How does a protein grip a surface that mixes charge with small, greasy side chains? The site here, on a 2-iminobutanoate/2-iminopropanoate deaminase from Acetobacteraceae, is mostly helical, with acidic and basic residues scattered among alanines and other nonpolar groups. Covering those charges costs them their water, so a binder has to offer something in return.

Target sequence: MPREVVKSAECAPTPNFFSQAVKVNGMVFVSGQLSRDAAGTVIGKGDMAAQTRQVIANLQSVLRAAGGDLRHIVKLTAFMTDMSRAPEAWAVREEFFAGHPPASTGVQVQRLTHPDFMIEMEAIAVIDE

Starting nanobody: QVQLVETGGGLVQAGGSLRLSCVASGGVDSINIVGWFRQAPGKERDFVAGILWRKPFTYYQDSVKGRFTISRDNAKNTVYLQMNSLKPEDTAVYYCKADLRGGGRVKPDASVWGRGTLVTVSS

Predicted starting complex, target first:
């Protein structure tokens, strides 16, 4: 199966051992996005709503580079370090996904790759073309 | 655009109470979430309590549950933080923060902060 590496300059560069996303047969597998901008700067320290918005912005940028958008997400998985803050993440997600609600998993984890990250989201999208 | 002004801070003895107010003005229809944060001397800013703008849902940091209550008056575009059973460790500058909806556009920097109000709890 031919696979396409997806890159967006609007997201932080990845190391050479994984891709921002991979597209195969109209399916896009988006690597977990964290709350950092294209320069790699952590955004919204201590602020779950701000982090969720940055993560969704990163997902959107990657999906647009693949020829899609947020509406093409069919599965969204969220990893949070403090589930007591989940209402903020849910309220932000509702703005962008209530019209096209994906299948969803949300879990609390002990740690993300840096202690300032409060949420990470990965996605699977299906793009018709 | 949206502006937030906090009032109600002051000096209070341990065990006492204060009520903080956060008055929102400008494009208040864009508000999605309002939260209270606090920053103690020498510490990072920390979450205290939040309220969803579109639903009657409130949530709290564990250390303030049962002592603090967040509420809102829609007619006055005001969010309150009622702080009871105050402890010296509650001493901090308290900030009101609004998360703003982008009308369907993703805007990573959609936060507005007030200037803060100082709360000092003496032993």
């Amino acid at each position: 199966m031919p696979r396409e590496v997806v890159k967006s300059a609007e997201c932080a560069p990845t190391p050479n051992f994984f891709s921002q996303a991979v597209k195969v047969n109209g399916m896009v597998f988006v690597s977990g996005q964290l709350s950092r901008d294209a320069a790699g700067t952590v955004i919204g320290k201590g602020d779950m709503a701000a982090q969720t918005r940055q993560v969704i912005a990163n997902l959107q940028s990657v999906l647009r580079a693949a020829g899609g958008d947020l509406r093409h997400i069919v599965k969204l998985t969220a990893f949070m370090t403090d589930m007591s803050r989940a209402p903020e993440a849910w309220a932000v997600r509702e703005e962008f996904f209530a019209g096209h609600p994906p299948a969803s998993t949300g879990v609390q984890v002990q740690r993300l790759t840096h202690p300032d990250f409060m949420i990470e989201m990965e996605a699977i999208a299906v793009i018709d073309e | 655009q949206v502006q937030l002004v906090e009032t109600g801070g002051g000096l209070v003895q341990a065990g006492g109470s204060l009520r903080l107010s956060c008055v929102a003005s400008g494009g208040v229809d864009s508000i999605n979430i309002v939260g209270w944060f606090r920053q103690a001397p020498g510490k990072e800013r920390d979450f205290v309590a939040g309220i969803l703008w579109r639903k009657p849902f409130t949530y709290y940091q564990d250390s303030v549950k049962g002592r603090f209550t967040i509420s809102r008056d829609n007619a006055k575009n005001t969010v309150y933080l009622q702080m009871n059973s105050l402890k010296p460790e509650d001493t901090a500058v308290y900030y009101c923060k609004a998360d703003l909806r982008g009308g369907g556009r993703v805007k990573p920097d959609a936060s507005v902060w007030g200037r803060g109000t100082l709360v000092t709890v003496s032993s």

All structures and binding effects below come from a model, with nothing measured in the lab. Numbering runs sequentially along each chain, without an antibody scheme. Substitutions are always in the nanobody, and each mutant is built on and compared with the template, the best design so far.

Q: What happens with aspartate 99 to tryptophan and valine 106 to threonine, both in the CDR3 loop?

A: Computed binding goes down. Asp99 forms a salt bridge with the target's Arg53; tryptophan gives this up, although it hydrogen-bonds to the target's Asp47. Val106 rests against the target's Ile56, Ala57 and Phe96, and the more polar threonine keeps only the last two. Either loss could matter.

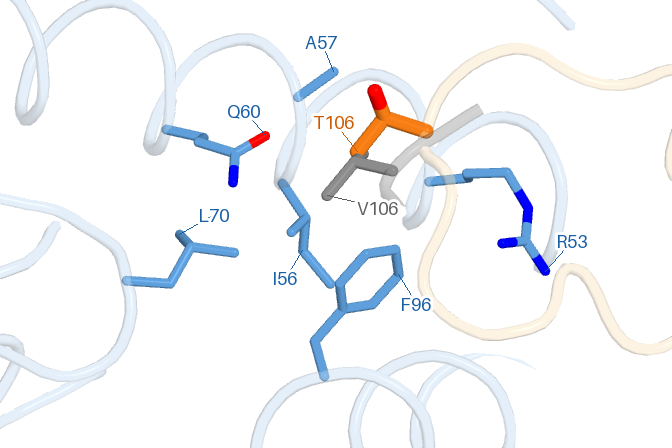
Valine 106 to threonine near the target's Ile56, Ala57 and Phe96, with the old side chain gray, the new one orange and target residues blue. The close-ups each come from a single predicted structure, whose polar contacts are dashed; some don't hold up in repeat predictions, and the text doesn't count them.

Q: How about arginine 101 to serine with arginine 105 to proline?

A: This CDR3 mutant comes out behind in the prediction. Arg101 lies against the target's Glu95, which the short serine only grazes. Position 105 makes little contact either way, but proline may restrict the loop's shape.

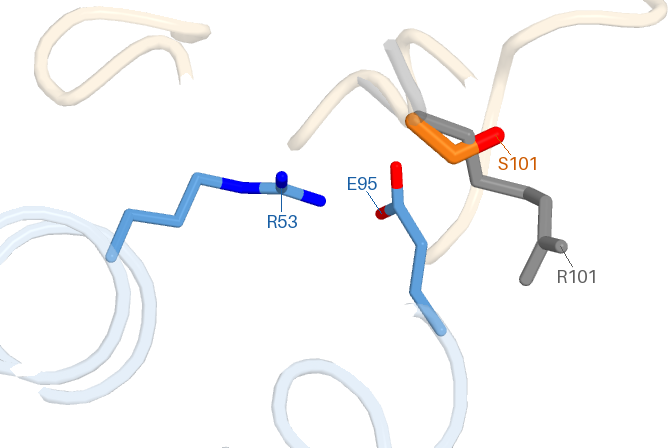
Arginine 101 to serine, with the target's Arg53 and Glu95.

Q: And arginine 54 to alanine, in CDR2, with arginine 101 to lysine?

A: Computed binding is essentially unchanged, so the template stays. Position 54 has no lasting contact before or after, and lysine leans on the target's Glu95 as arginine does. The hydrogen bond from the binder's Asn32 to the backbone of the target's Ala91 disappears without evident cost.

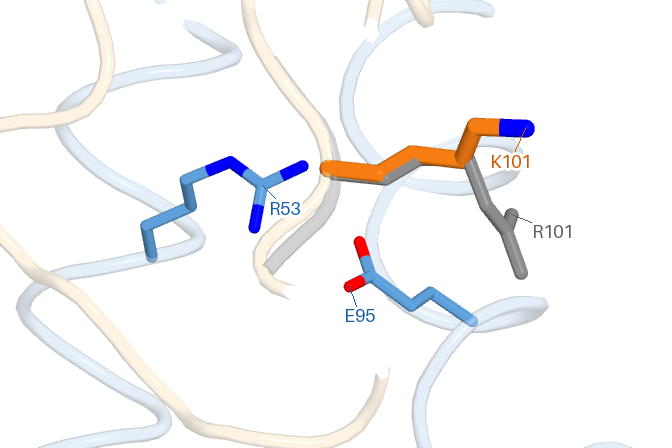
Arginine 101 to lysine, with the target's Arg53 and Glu95.

Q: What do arginine 101 to leucine and glycine 103 to arginine do?

A: The prediction is about level, and neither is kept. Leucine still contacts the target's Glu95, while Arg103 adds a backbone hydrogen bond to it. Position 101 may need bulk more than charge, though the new arginine could be compensating.

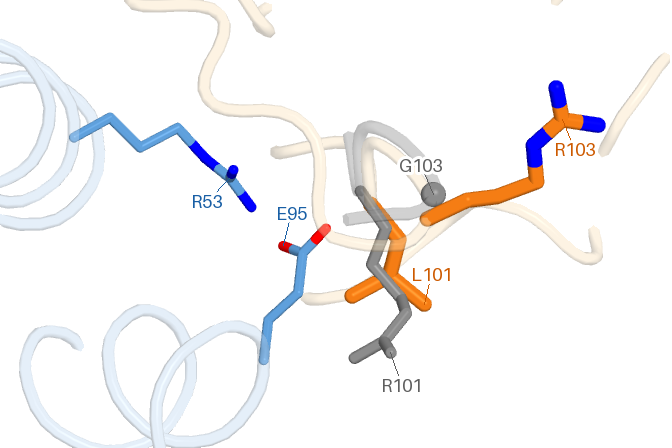
Arginine 101 to leucine and glycine 103 to arginine, with the target's Arg53 and Glu95.

Q: What about asparagine 32 to serine, in CDR1, with lysine 97 to methionine, in CDR3?

A: The pair is predicted to destabilize the complex severely. In the template, Asn32 bonds to the target's Ala91 backbone and Lys97 forms a salt bridge with its Asp47. The mutant cannot be placed reliably, so its contacts are unknown, but neutral methionine cannot supply that bridge.

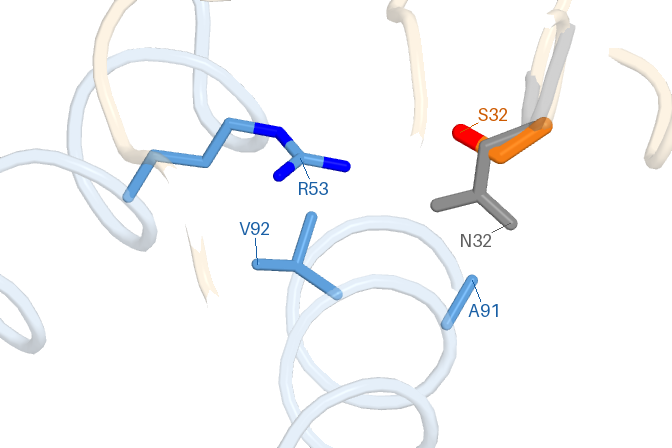
Asparagine 32 to serine, overlaid on the template's pose, with the target's Arg53, Ala91 and Val92.

Q: How do phenylalanine 57 to threonine and serine 111 to asparagine fare?

A: They are computed to be favorable, and this mutant becomes the template. In CDR2, threonine touches the target's Pro87 just as the larger ring did; CDR3's position 111 stays at the fringe, near the target's Ala50. Elsewhere, the binder's Tyr59 gains a hydrogen bond to the target's Glu88, and Lys97 settles against Asp47. The benefit may thus be indirect, and neither substitution can claim it alone.

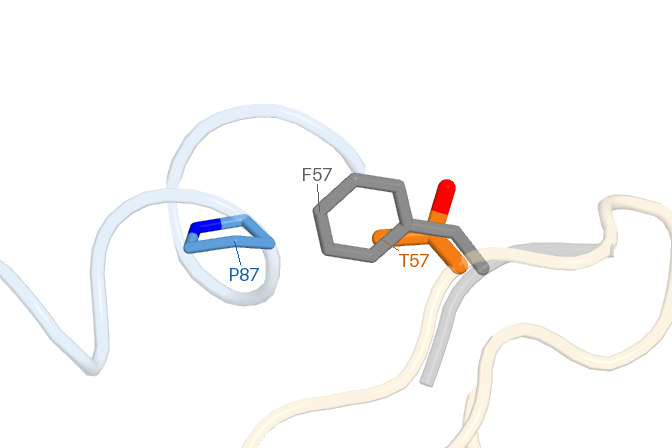
Phenylalanine 57 to threonine, with the target's Pro87.

Q: What follows from aspartate 99 to tyrosine and arginine 101 to asparagine?

A: Computed binding falls sharply, and the model finds no dependable placement. Tyrosine lacks the negative charge that pairs Asp99 with the target's Arg53, and asparagine may be too short to replace Arg101 against the target's Glu95.

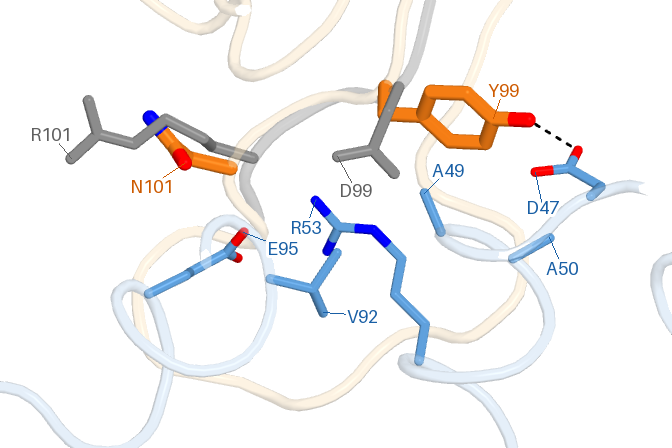
Aspartate 99 to tyrosine and arginine 101 to asparagine, with target residues including Ala49, Arg53 and Glu95.

Q: What if asparagine 32 to serine comes with lysine 97 to arginine?

A: The mutant comes out far behind in the prediction. Arginine keeps the salt bridge to the target's Asp47 but loses lysine's close packing there, and the binder's Tyr59 loses its contact with the target's Arg85 and its hydrogen bond to Glu88. Position 32 only brushes the target before and after. Charge alone may not suffice at 97, although both large setbacks at that position also carry Ser32.

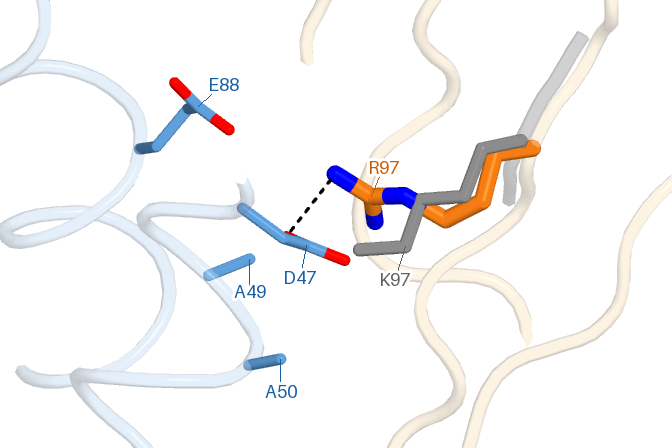
Lysine 97 to arginine, with the target's Asp47, Ala49, Ala50 and Glu88.

Q: What comes of isoleucine 33 to arginine, in CDR1, with tyrosine 59 to arginine, in CDR2?

A: This is computed to be strongly unfavorable, with no trustworthy bound arrangement. In the template, Ile33 covers the target's Glu88 and Ala91, while Tyr59 spans its Arg85, Pro87 and Glu88. Flexible, charged arginines probably replace that fit poorly, even with a glutamate nearby.

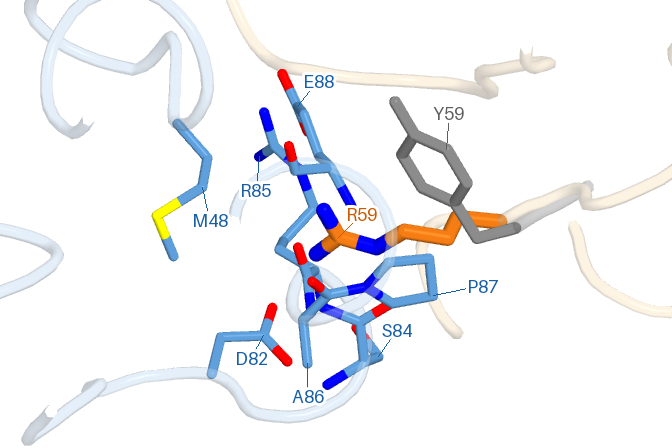
Tyrosine 59 to arginine, overlaid on the template's pose, with target residues including Arg85, Pro87 and Glu88.

Q: And tyrosine 59 to tryptophan with proline 108 to tryptophan?

A: Computed binding goes up, and both enter the template. Trp59 preserves tyrosine's contacts, including the hydrogen bond to the target's Glu88, with a broader ring. In CDR3, Trp108 gives up proline's contacts with the target's Gln54 and Ala57 and makes no steady new ones. Nearby, the binder's Lys107 gains a salt bridge to the target's Glu10, and Val106 trades Ile56 for Gln60. The larger ring at 59, a shifted loop, or both could be responsible.

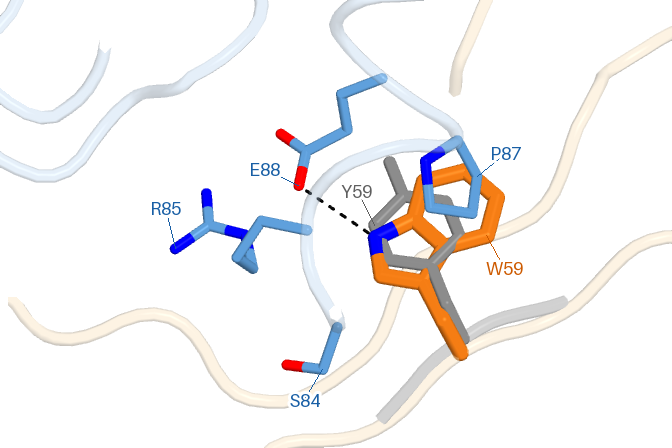
Tyrosine 59 to tryptophan, with the target's Ser84, Arg85, Pro87 and Glu88.

Q: What is the effect of arginine 101 to proline and glycine 102 to serine?

A: The prediction puts this mutant far behind. Proline still touches the target's Glu95, but the backbone hydrogen bonds to that residue from binder positions 102 and 104 are gone. The loop probably needs a shape that glycine allows and these more restricted residues resist.

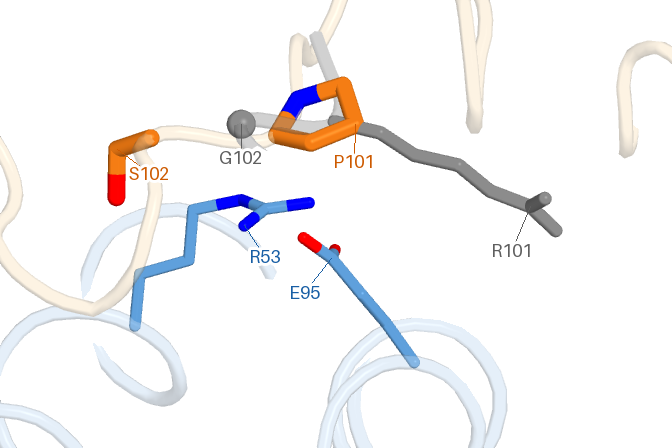
Arginine 101 to proline and glycine 102 to serine, with the template overlaid on the mutant's pose and the target's Arg53 and Glu95.

Q: How about glycine 104 to lysine with valine 106 to alanine?

A: They are predicted to destabilize the complex. Despite its positive charge, Lys104 does not pair with the target's Glu95, and backbone bonds to it from 103 and 104 vanish. Alanine seems too small to keep valine's hold on the target's Ala57, Gln60 and Phe96. The binder's Lys107 also loses its salt bridge.

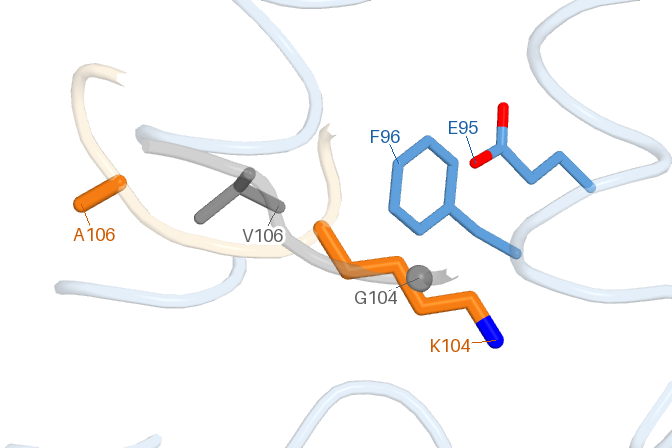
Glycine 104 to lysine and valine 106 to alanine, with the template overlaid on the mutant's pose and the target's Glu95 and Phe96.

Q: What happens with lysine 55 to histidine, in CDR2, and aspartate 99 to valine?

A: Computed binding drops steeply. Two salt bridges go together: Lys55 to the target's Glu94, and Asp99 to its Arg53. Valine still touches the target's Ala49, and the binder's Arg105 gains a backbone bond to Arg53, apparently too little to compensate.

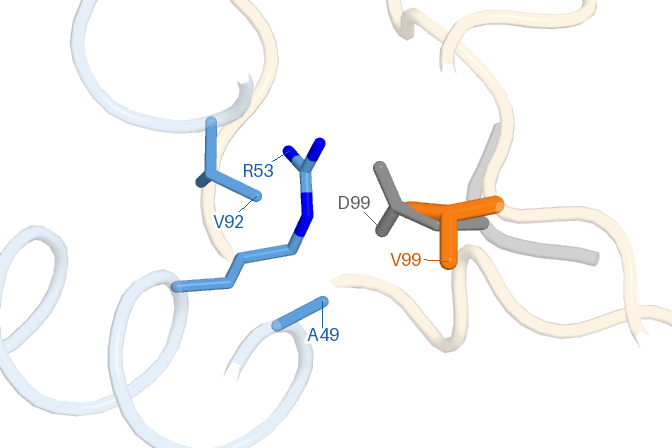
Aspartate 99 to valine, with the target's Ala49, Arg53 and Val92.

Q: And isoleucine 33 to glycine with glycine 104 to aspartate?

A: The combination is computed to be very unfavorable. Glycine has no side chain to lay against the target's Glu88 and Ala91. Asp104 loses the backbone bond to the target's Glu95, whose like charge may repel it, and the binder's Lys107 again parts from Glu10.

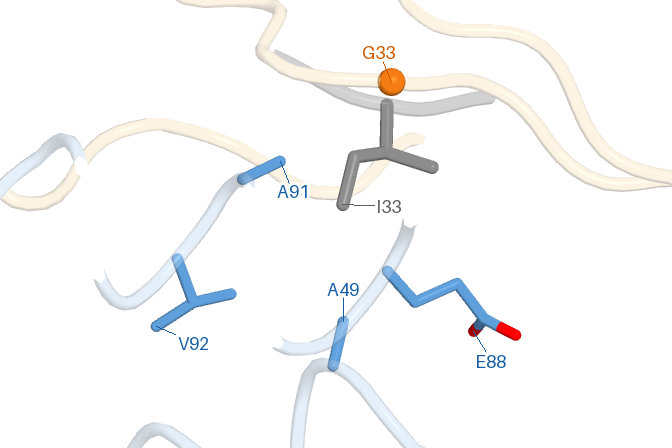
Isoleucine 33 to glycine, with the target's Ala49, Glu88, Ala91 and Val92.

Q: What about lysine 55 to histidine with lysine 97 to histidine?

A: The mutant comes out behind in the prediction. His55 loses touch with the target's Glu94, and His97 offers its Asp47 a hydrogen bond in place of a salt bridge. Shorter and mostly neutral, histidine seems a poor stand-in for lysine here.

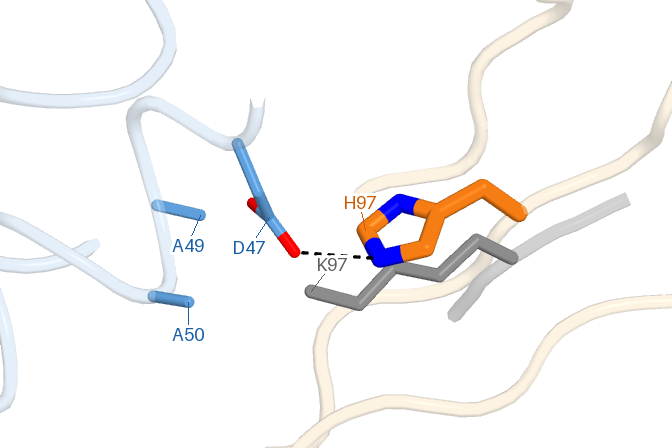
Lysine 97 to histidine, with the target's Asp47, Ala49 and Ala50.

The best design carries Thr57, Trp59, Trp108 and Asn111. It is predicted to bind far better than the start, with a confidently modelled interface.

Final nanobody: QVQLVETGGGLVQAGGSLRLSCVASGGVDSINIVGWFRQAPGKERDFVAGILWRKPTTWYQDSVKGRFTISRDNAKNTVYLQMNSLKPEDTAVYYCKADLRGGGRVKWDANVWGRGTLVTVSS

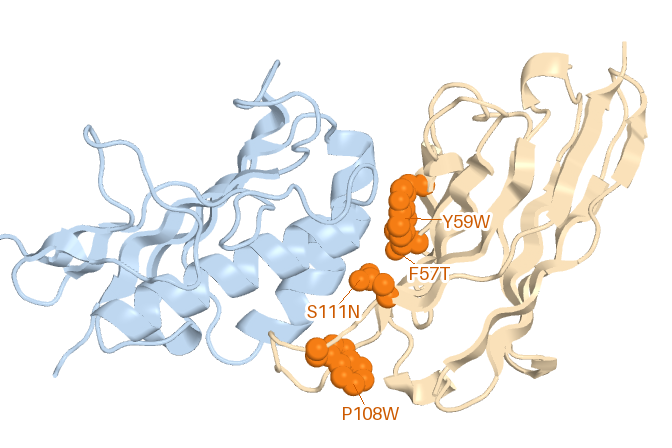
The final complex, with the target pale blue, the binder pale orange and side chains that differ from the start as orange spheres.

What does this target want? Substitutions came in pairs, so single-position lessons are inferences. The predictions favor matched charges: binder lysines at 55, 97 and 107 facing the target's Glu94, Asp47 and Glu10, and aspartate at 99 facing its Arg53. They favor isoleucine at 33 over the target's Glu88 and Ala91, a hydrogen-bonding aromatic at 59 across its Arg85, Pro87 and Glu88, and valine at 106 against its Ala57 and Phe96.

Around the target's Glu95, they favor a sizable side chain at 101 and glycines at 102 and 104 that let the backbone make hydrogen bonds. They argue against neutralizing the salt bridges, shrinking the side chains at 33 and 106, putting proline in the 101 to 105 stretch, or adding a charge simply because its opposite lies nearby.